A protein surface that mixes aromatic rings with hydroxyl groups and charges poses a double problem: a binder must cover the nonpolar parts while finding partners for the polar groups it takes out of water. Such a site occurs on a STAS/SEC14 domain-containing protein from Hymenobacteraceae, the target here for a 64-residue minibinder. Nothing is measured at the bench, and all structures and outcomes are computed predictions.

Target sequence: MSPSFLDAIALTHRPDLDVLILRWPQPVYSFTTREVYKQVLELAKATNARYWLFDIRSRGRLSKQDVAWLQDSFFPALHGELSHLTHVAYLLSPGHANDPETKASAEQMRTLPWYGKGADFEGFTSETEALHWLKKCQMIEVER

Starting binder: GPISPITAADIPLDPGIVAWLEENADIGDRQDFLDALDAKSDEFPLEDLERAARAIDIYFERRQ

Co-folded model of the target and the binder:
Amino acid sequence: MSPSFLDAIALTHRPDLDVLILRWPQPVYSFTTREVYKQVLELAKATNARYWLFDIRSRGRLSKQDVAWLQDSFFPALHGELSHLTHVAYLLSPGHANDPETKASAEQMRTLPWYGKGADFEGFTSETEALHWLKKCQMIEVER
Amino acid sequence: GPISPITAADIPLDPGIVAWLEENADIGDRQDFLDALDAKSDEFPLEDLERAARAIDIYFERRQ
């Protein structure tokens, strides 16, 4: 009868900011990780959200299998599911952001065929800077 | 037969998961066991999978 780890995950769309916000406060098992990403996609489809803030400062590092699933399944499918480029701002702890393995992994993902077509991303340690970057993406894509 | 040590934890588990855990109780590596459970993830509700994974973690922790 214990609630799912999924219940600790906060996922909402802020229409005033035009940002989908995910707050991930603890490590979870891989099948929960996949369900979180499924719910993100369902919300993004329902709201047409193309500007995402992923607060993963307390998530921990994903397993190699989870990273592979994101690289080989989730992100490649995203273009066909949403019909637009999605911009993802990752909010990271300072230790995570400065870790050489994290930087190398991010560079590897930027070389994948789907990058820049279904999604692109950037890492931050400041929520203000992450939201500023998403706002810049919005301004570039809107003629005002 | 006798109740497996992995299903003797004080975690309420779905009977189908109990049967599966008992059939797979010979997996000796924690991550291999979790990976095998993950391969069954479409067959059970998420909450039941999480309880099973916790039972697996407790089982291996007690073997230390």

In the starting model, the binder's second helix sets Leu37 and Asp38 against target Phe31, while Asp38 and Ser41 engage target Arg34. Its third helix contributes Leu46, Leu49, Glu50, Ala53 and Asp57. Each mutant is compared with the working design, the best sequence up to that point.

## Mutant 1: Leu46 to Ser

Changing binder Leu46 to Ser gives a mutant that is far inferior by the score. The leucine lies against target Leu6, Phe31, Thr32 and Glu35, and with serine the binder has no reliably predicted placement. A small polar side chain probably leaves this largely nonpolar patch uncovered.

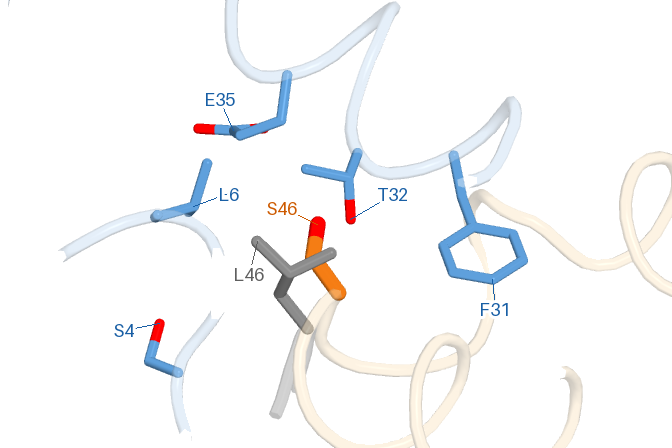
Binder Leu46 to Ser, with the old side chain gray, the new one orange, and target Ser4, Leu6, Phe31, Thr32 and Glu35 blue. These views use one predicted model apiece and draw its polar contacts as dashes; the text follows the consensus of the predictions, so the two can differ.

## Mutant 2: Glu50 to Leu

With binder Glu50 mutated to Leu, the design is greatly inferior. The glutamate hydrogen-bonds to target Ser4, Thr32 and the backbone of Phe5, and also rests against Phe31. Leucine can offer nonpolar contact but none of these hydrogen bonds, which is the likely reason the modelled complex becomes uncertain.

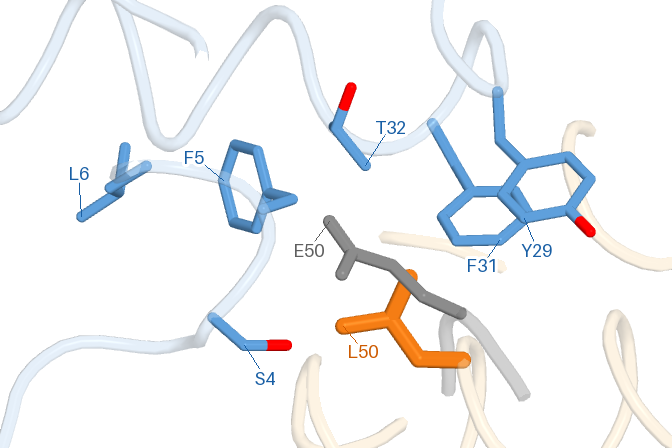
Binder Glu50 to Leu, near target Ser4, Phe5, Phe31 and Thr32.

## Mutant 3: Ser41 to Gly

The binder mutation Ser41 to Gly is inferior by the score. Serine hydrogen-bonds to target Arg34, whereas glycine keeps no lasting contact with the target. A hydrogen bond appears between binder Asp38 and target Gln65, but apparently does not make up for the missing side chain.

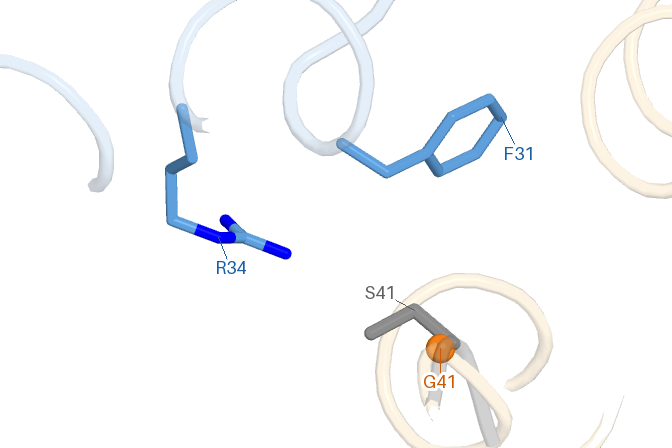
Binder Ser41 to Gly, beside target Phe31 and Arg34.

## Mutant 4: Gly1 to Pro

Mutating binder Gly1 to Pro leaves the score about level. Neither residue makes a persistent target contact from this terminal loop. Binder Asp38 again gains a hydrogen bond to target Gln65, without evident benefit, and the starting sequence remains the working design.

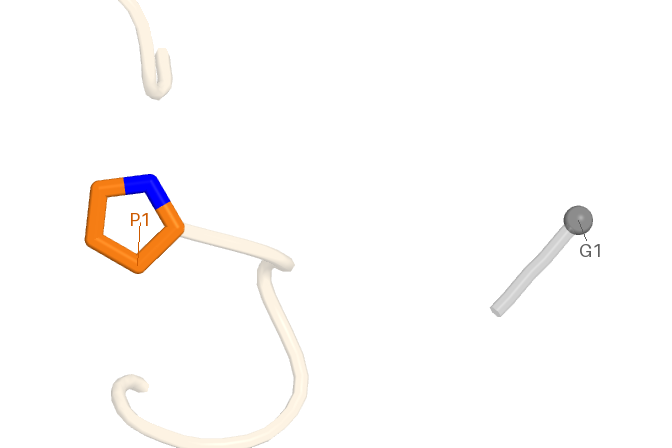
Binder Gly1 to Pro, with the old binder laid onto the new pose and no target residue near enough to draw.

## Mutant 5: Arg54 to Gln

Binder Arg54 to Gln is superior by the score and enters the working design. The arginine, on the third helix, only grazes target Tyr29, while the glutamine settles against target Phe5. A shorter, neutral side chain may fit more easily beside this ring, and it is less costly to withdraw from water than a charged one.

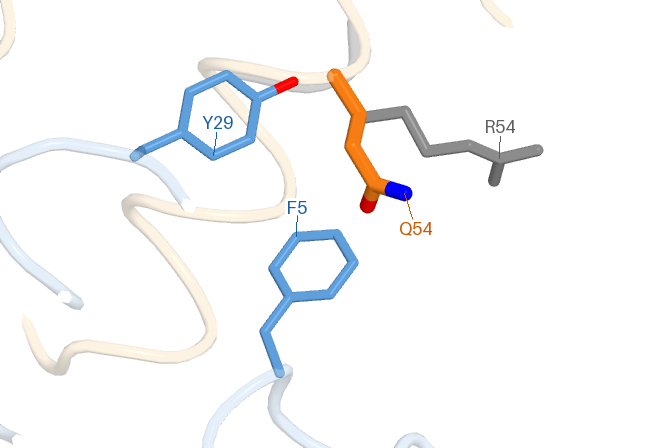
Binder Arg54 to Gln, with target Phe5 and Tyr29.

## Mutant 6: Asp57 to Ser

A far inferior design results from changing binder Asp57 to Ser. Aspartate both leans on target Tyr29 and hydrogen-bonds to it, and the mutant cannot be positioned with confidence. A carboxylate is a good acceptor for a tyrosine hydroxyl; serine is plausibly too short, or too weak an acceptor, to replace it.

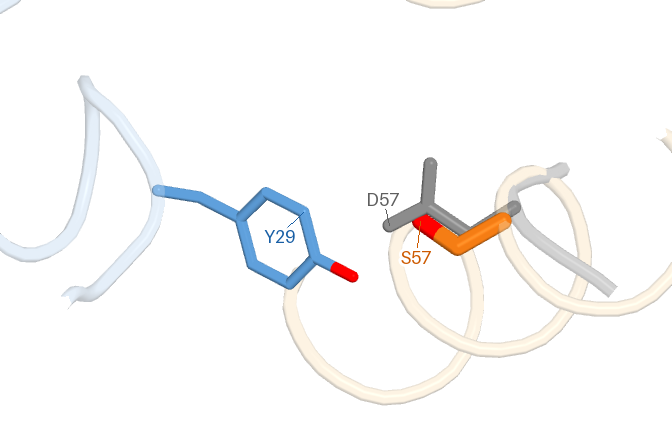
Binder Asp57 to Ser, laid onto the earlier design's pose beside target Tyr29.

## Mutant 7: Asp38 to Asn

By the score, binder Asp38 to Asn is inferior by a wide margin. In the working design, aspartate forms a salt bridge with target Arg34 and a hydrogen bond with target Gln65. Asparagine merely brushes target Ser30, Phe31 and Arg34. Since the two side chains are almost the same size, the loss points to the negative charge.

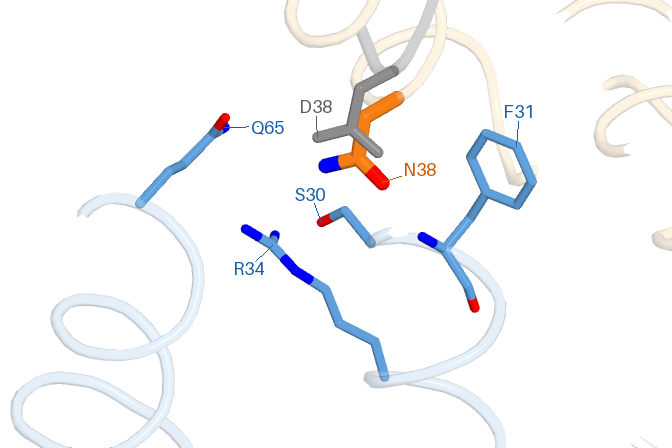
Binder Asp38 to Asn, among target Ser30, Phe31, Arg34 and Gln65.

## Mutant 8: Val18 to Ala

The binder mutation Val18 to Ala is roughly neutral by the score and is not adopted here. The position lies on the first helix, where neither valine nor alanine maintains contact with the target.

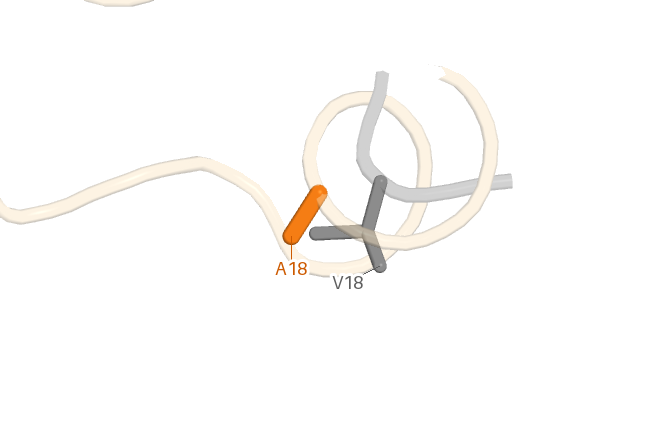
Binder Val18 to Ala, with no target residue close enough to show.

## Mutant 9: Glu50 to Asp

Shortening binder Glu50 to Asp makes the design far inferior. The charge is preserved, yet no dependable complex is predicted. With one methylene fewer, the carboxylate probably cannot reach target Ser4, Thr32 and the Phe5 backbone together, as glutamate does.

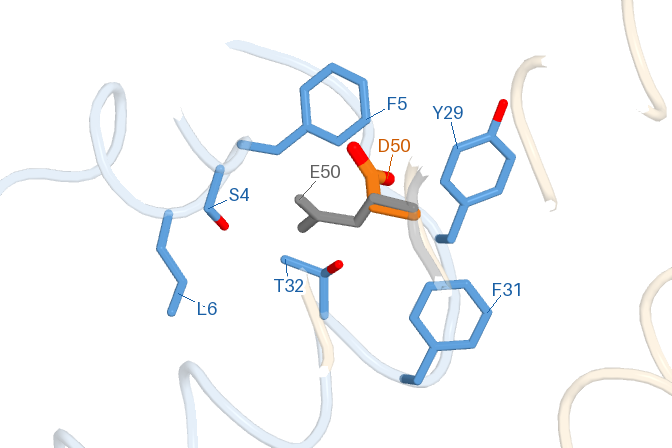
Binder Glu50 to Asp, laid onto the earlier design's pose near target Ser4, Phe5, Phe31 and Thr32.

## Mutant 10: Ser41 to Gly

Binder Ser41 to Gly, now made alongside Gln54, is again inferior. In this working design the serine only skims target Phe31 and Arg34, and glycine loses even that. A lost hydrogen bond therefore cannot explain both results; glycine may also loosen this part of the second helix.

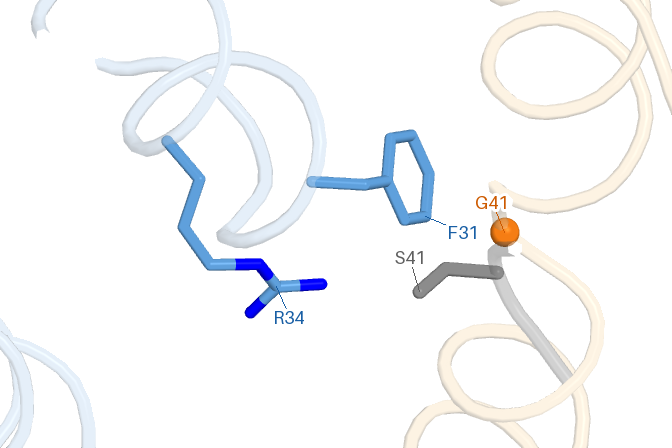
Binder Ser41 to Gly, next to target Phe31 and Arg34.

## Mutant 11: Ala53 to Gly

Changing binder Ala53 to Gly yields a superior mutant, which becomes the working design with Gln54 retained. Alanine rests against target Tyr29, whereas glycine hydrogen-bonds to that residue through its own backbone. Removing the methyl group seems to let the tyrosine approach the main chain, repaying the usual cost of glycine in a helix.

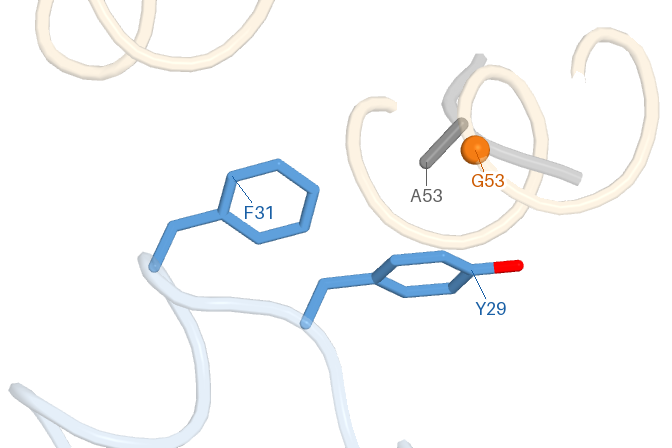
Binder Ala53 to Gly, with target Tyr29 and Phe31.

## Mutant 12: Gln54 to Met

The binder mutation Gln54 to Met proves greatly inferior. Glutamine at this stage contacts target Phe5 and makes a backbone hydrogen bond to target Tyr29; with methionine, the binder's placement is in doubt. Methionine usually suits aromatic neighbours and has the same backbone, so these contacts do not readily explain the loss.

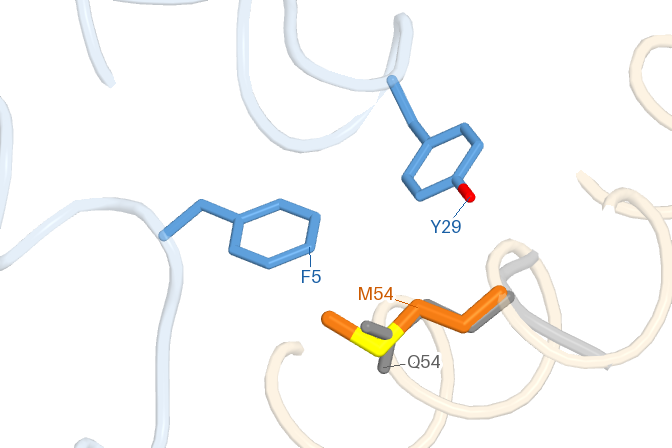
Binder Gln54 to Met, laid onto the earlier design's pose beside target Phe5 and Tyr29.

## Mutant 13: Leu46 to Phe

Enlarging binder Leu46 to Phe gives a design inferior by the score. The ring meets the same target residues as leucine, namely Leu6, Phe31, Thr32 and Glu35, but binder Gln54 loses its contact with target Phe5. The extra bulk may shift the third helix enough to disturb packing two turns away.

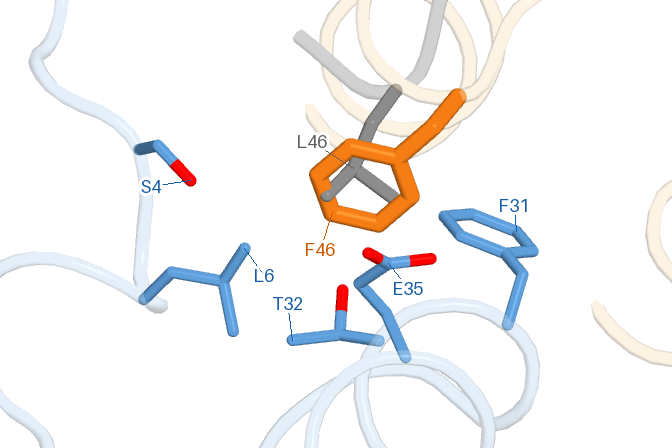
Binder Leu46 to Phe, among target Leu6, Phe31, Thr32 and Glu35.

## Mutant 14: Asp38 to Glu

When binder Asp38 is changed to Glu, the mutant is far inferior. Aspartate lies against target Phe31 while pairing with target Arg34, and glutamate yields no trustworthy arrangement of the two proteins. Charge alone appears insufficient, perhaps because the longer chain carries it past the best position for the salt bridge.

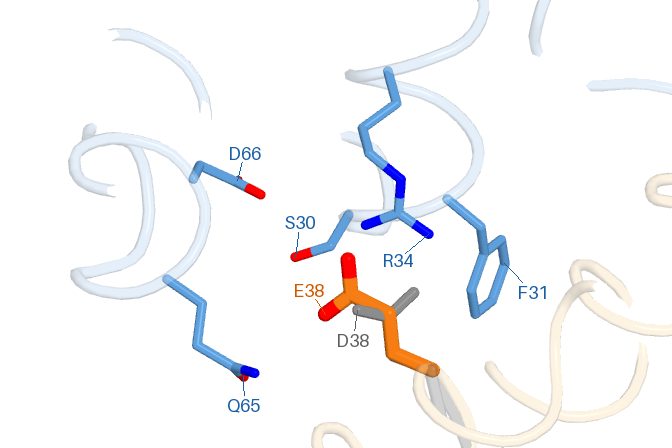
Binder Asp38 to Glu, laid onto the earlier design's pose near target Phe31, Arg34, Gln65 and Asp66.

## Mutant 15: Asp57 to Glu

Binder Asp57 to Glu is inferior by a large margin. The aspartate's hydrogen bond and close fit with target Tyr29 give way to an uncertain complex. Glutamate offers the same acceptor group, which suggests that its distance from the helix matters.

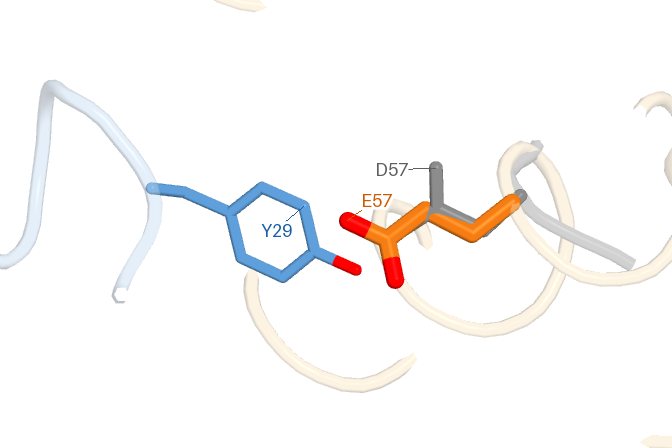
Binder Asp57 to Glu, laid onto the earlier design's pose next to target Tyr29.

## Mutant 16: Glu50 to Asp

Repeated with Gly53 in place, binder Glu50 to Asp is once more far inferior. Glutamate still links target Ser4, Thr32 and the Phe5 backbone, and the shorter acid again leaves the binding geometry unresolved. The glycine one turn away does not seem to relax the need for reach.

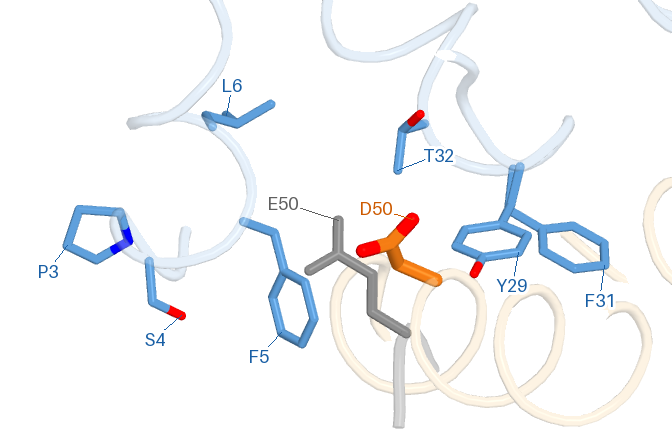
Binder Glu50 to Asp, with target Ser4, Phe5, Phe31 and Thr32.

## Mutant 17: Val18 to Ala

Binder Val18 to Ala, made this time in the design carrying Gly53, is superior by the score and is kept. Neither residue has a sustained target contact, so the interface offers no explanation. A subtle change in the binder's own packing is possible, but the earlier neutral result argues against a general preference for alanine.

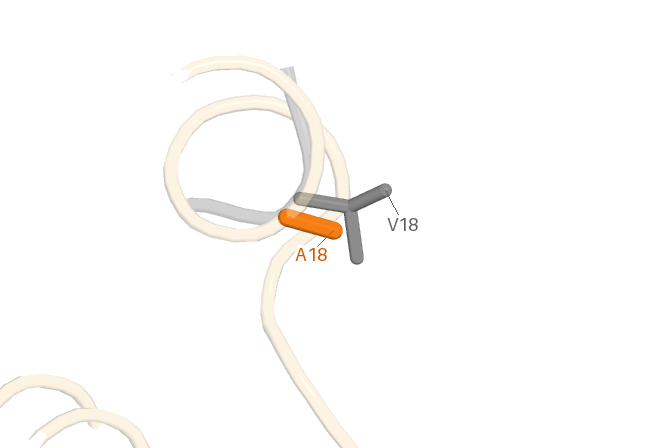
Binder Val18 to Ala, with no target residue within drawing range.

## Mutant 18: Asp57 to Tyr

Mutation of binder Asp57 to Tyr leaves the design far inferior. The compact acid that hydrogen-bonds to target Tyr29 becomes a bulky neutral ring, and the prediction no longer places the binder securely. Two tyrosines can stack in principle, but that apparently cannot substitute for the aspartate here.

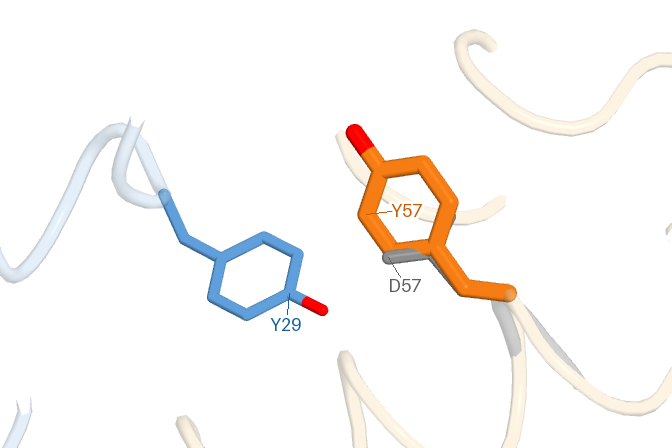
Binder Asp57 to Tyr, laid onto the earlier design's pose by target Tyr29.

## What the site asks of a binder

The best design combines Val18 to Ala, Ala53 to Gly and Arg54 to Gln. It is far superior to the start by the score, and its interface is predicted with confidence.

Final binder: GPISPITAADIPLDPGIAAWLEENADIGDRQDFLDALDAKSDEFPLEDLERAGQAIDIYFERRQ

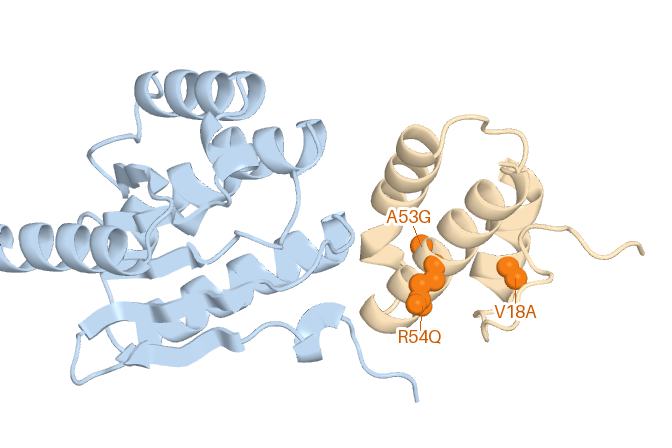
The final complex, with the target pale blue, the binder pale orange and side chains that differ from the start as orange spheres.

The predictions favor nonpolar cover for target Phe31, supplied by binder Leu37, Leu46 and Leu49. Of these only position 46 is varied, and there leucine is preferred to phenylalanine and strongly preferred to serine. Binder Leu34 and Glu47 also touch target Tyr29 and Ser4, respectively, though their importance is untested.

Around this patch, predicted binding depends on three binder acids of particular length: Asp38 for target Arg34, Glu50 for target Ser4, Thr32 and the Phe5 backbone, and Asp57 for target Tyr29. The models also favor serine at binder position 41, glutamine at 54 beside target Phe5, and glycine at 53, where the backbone meets target Tyr29. They disfavor glycine at 41, methionine at 54, and every tested replacement of the three acids, even an exchange of aspartate and glutamate that keeps the charge.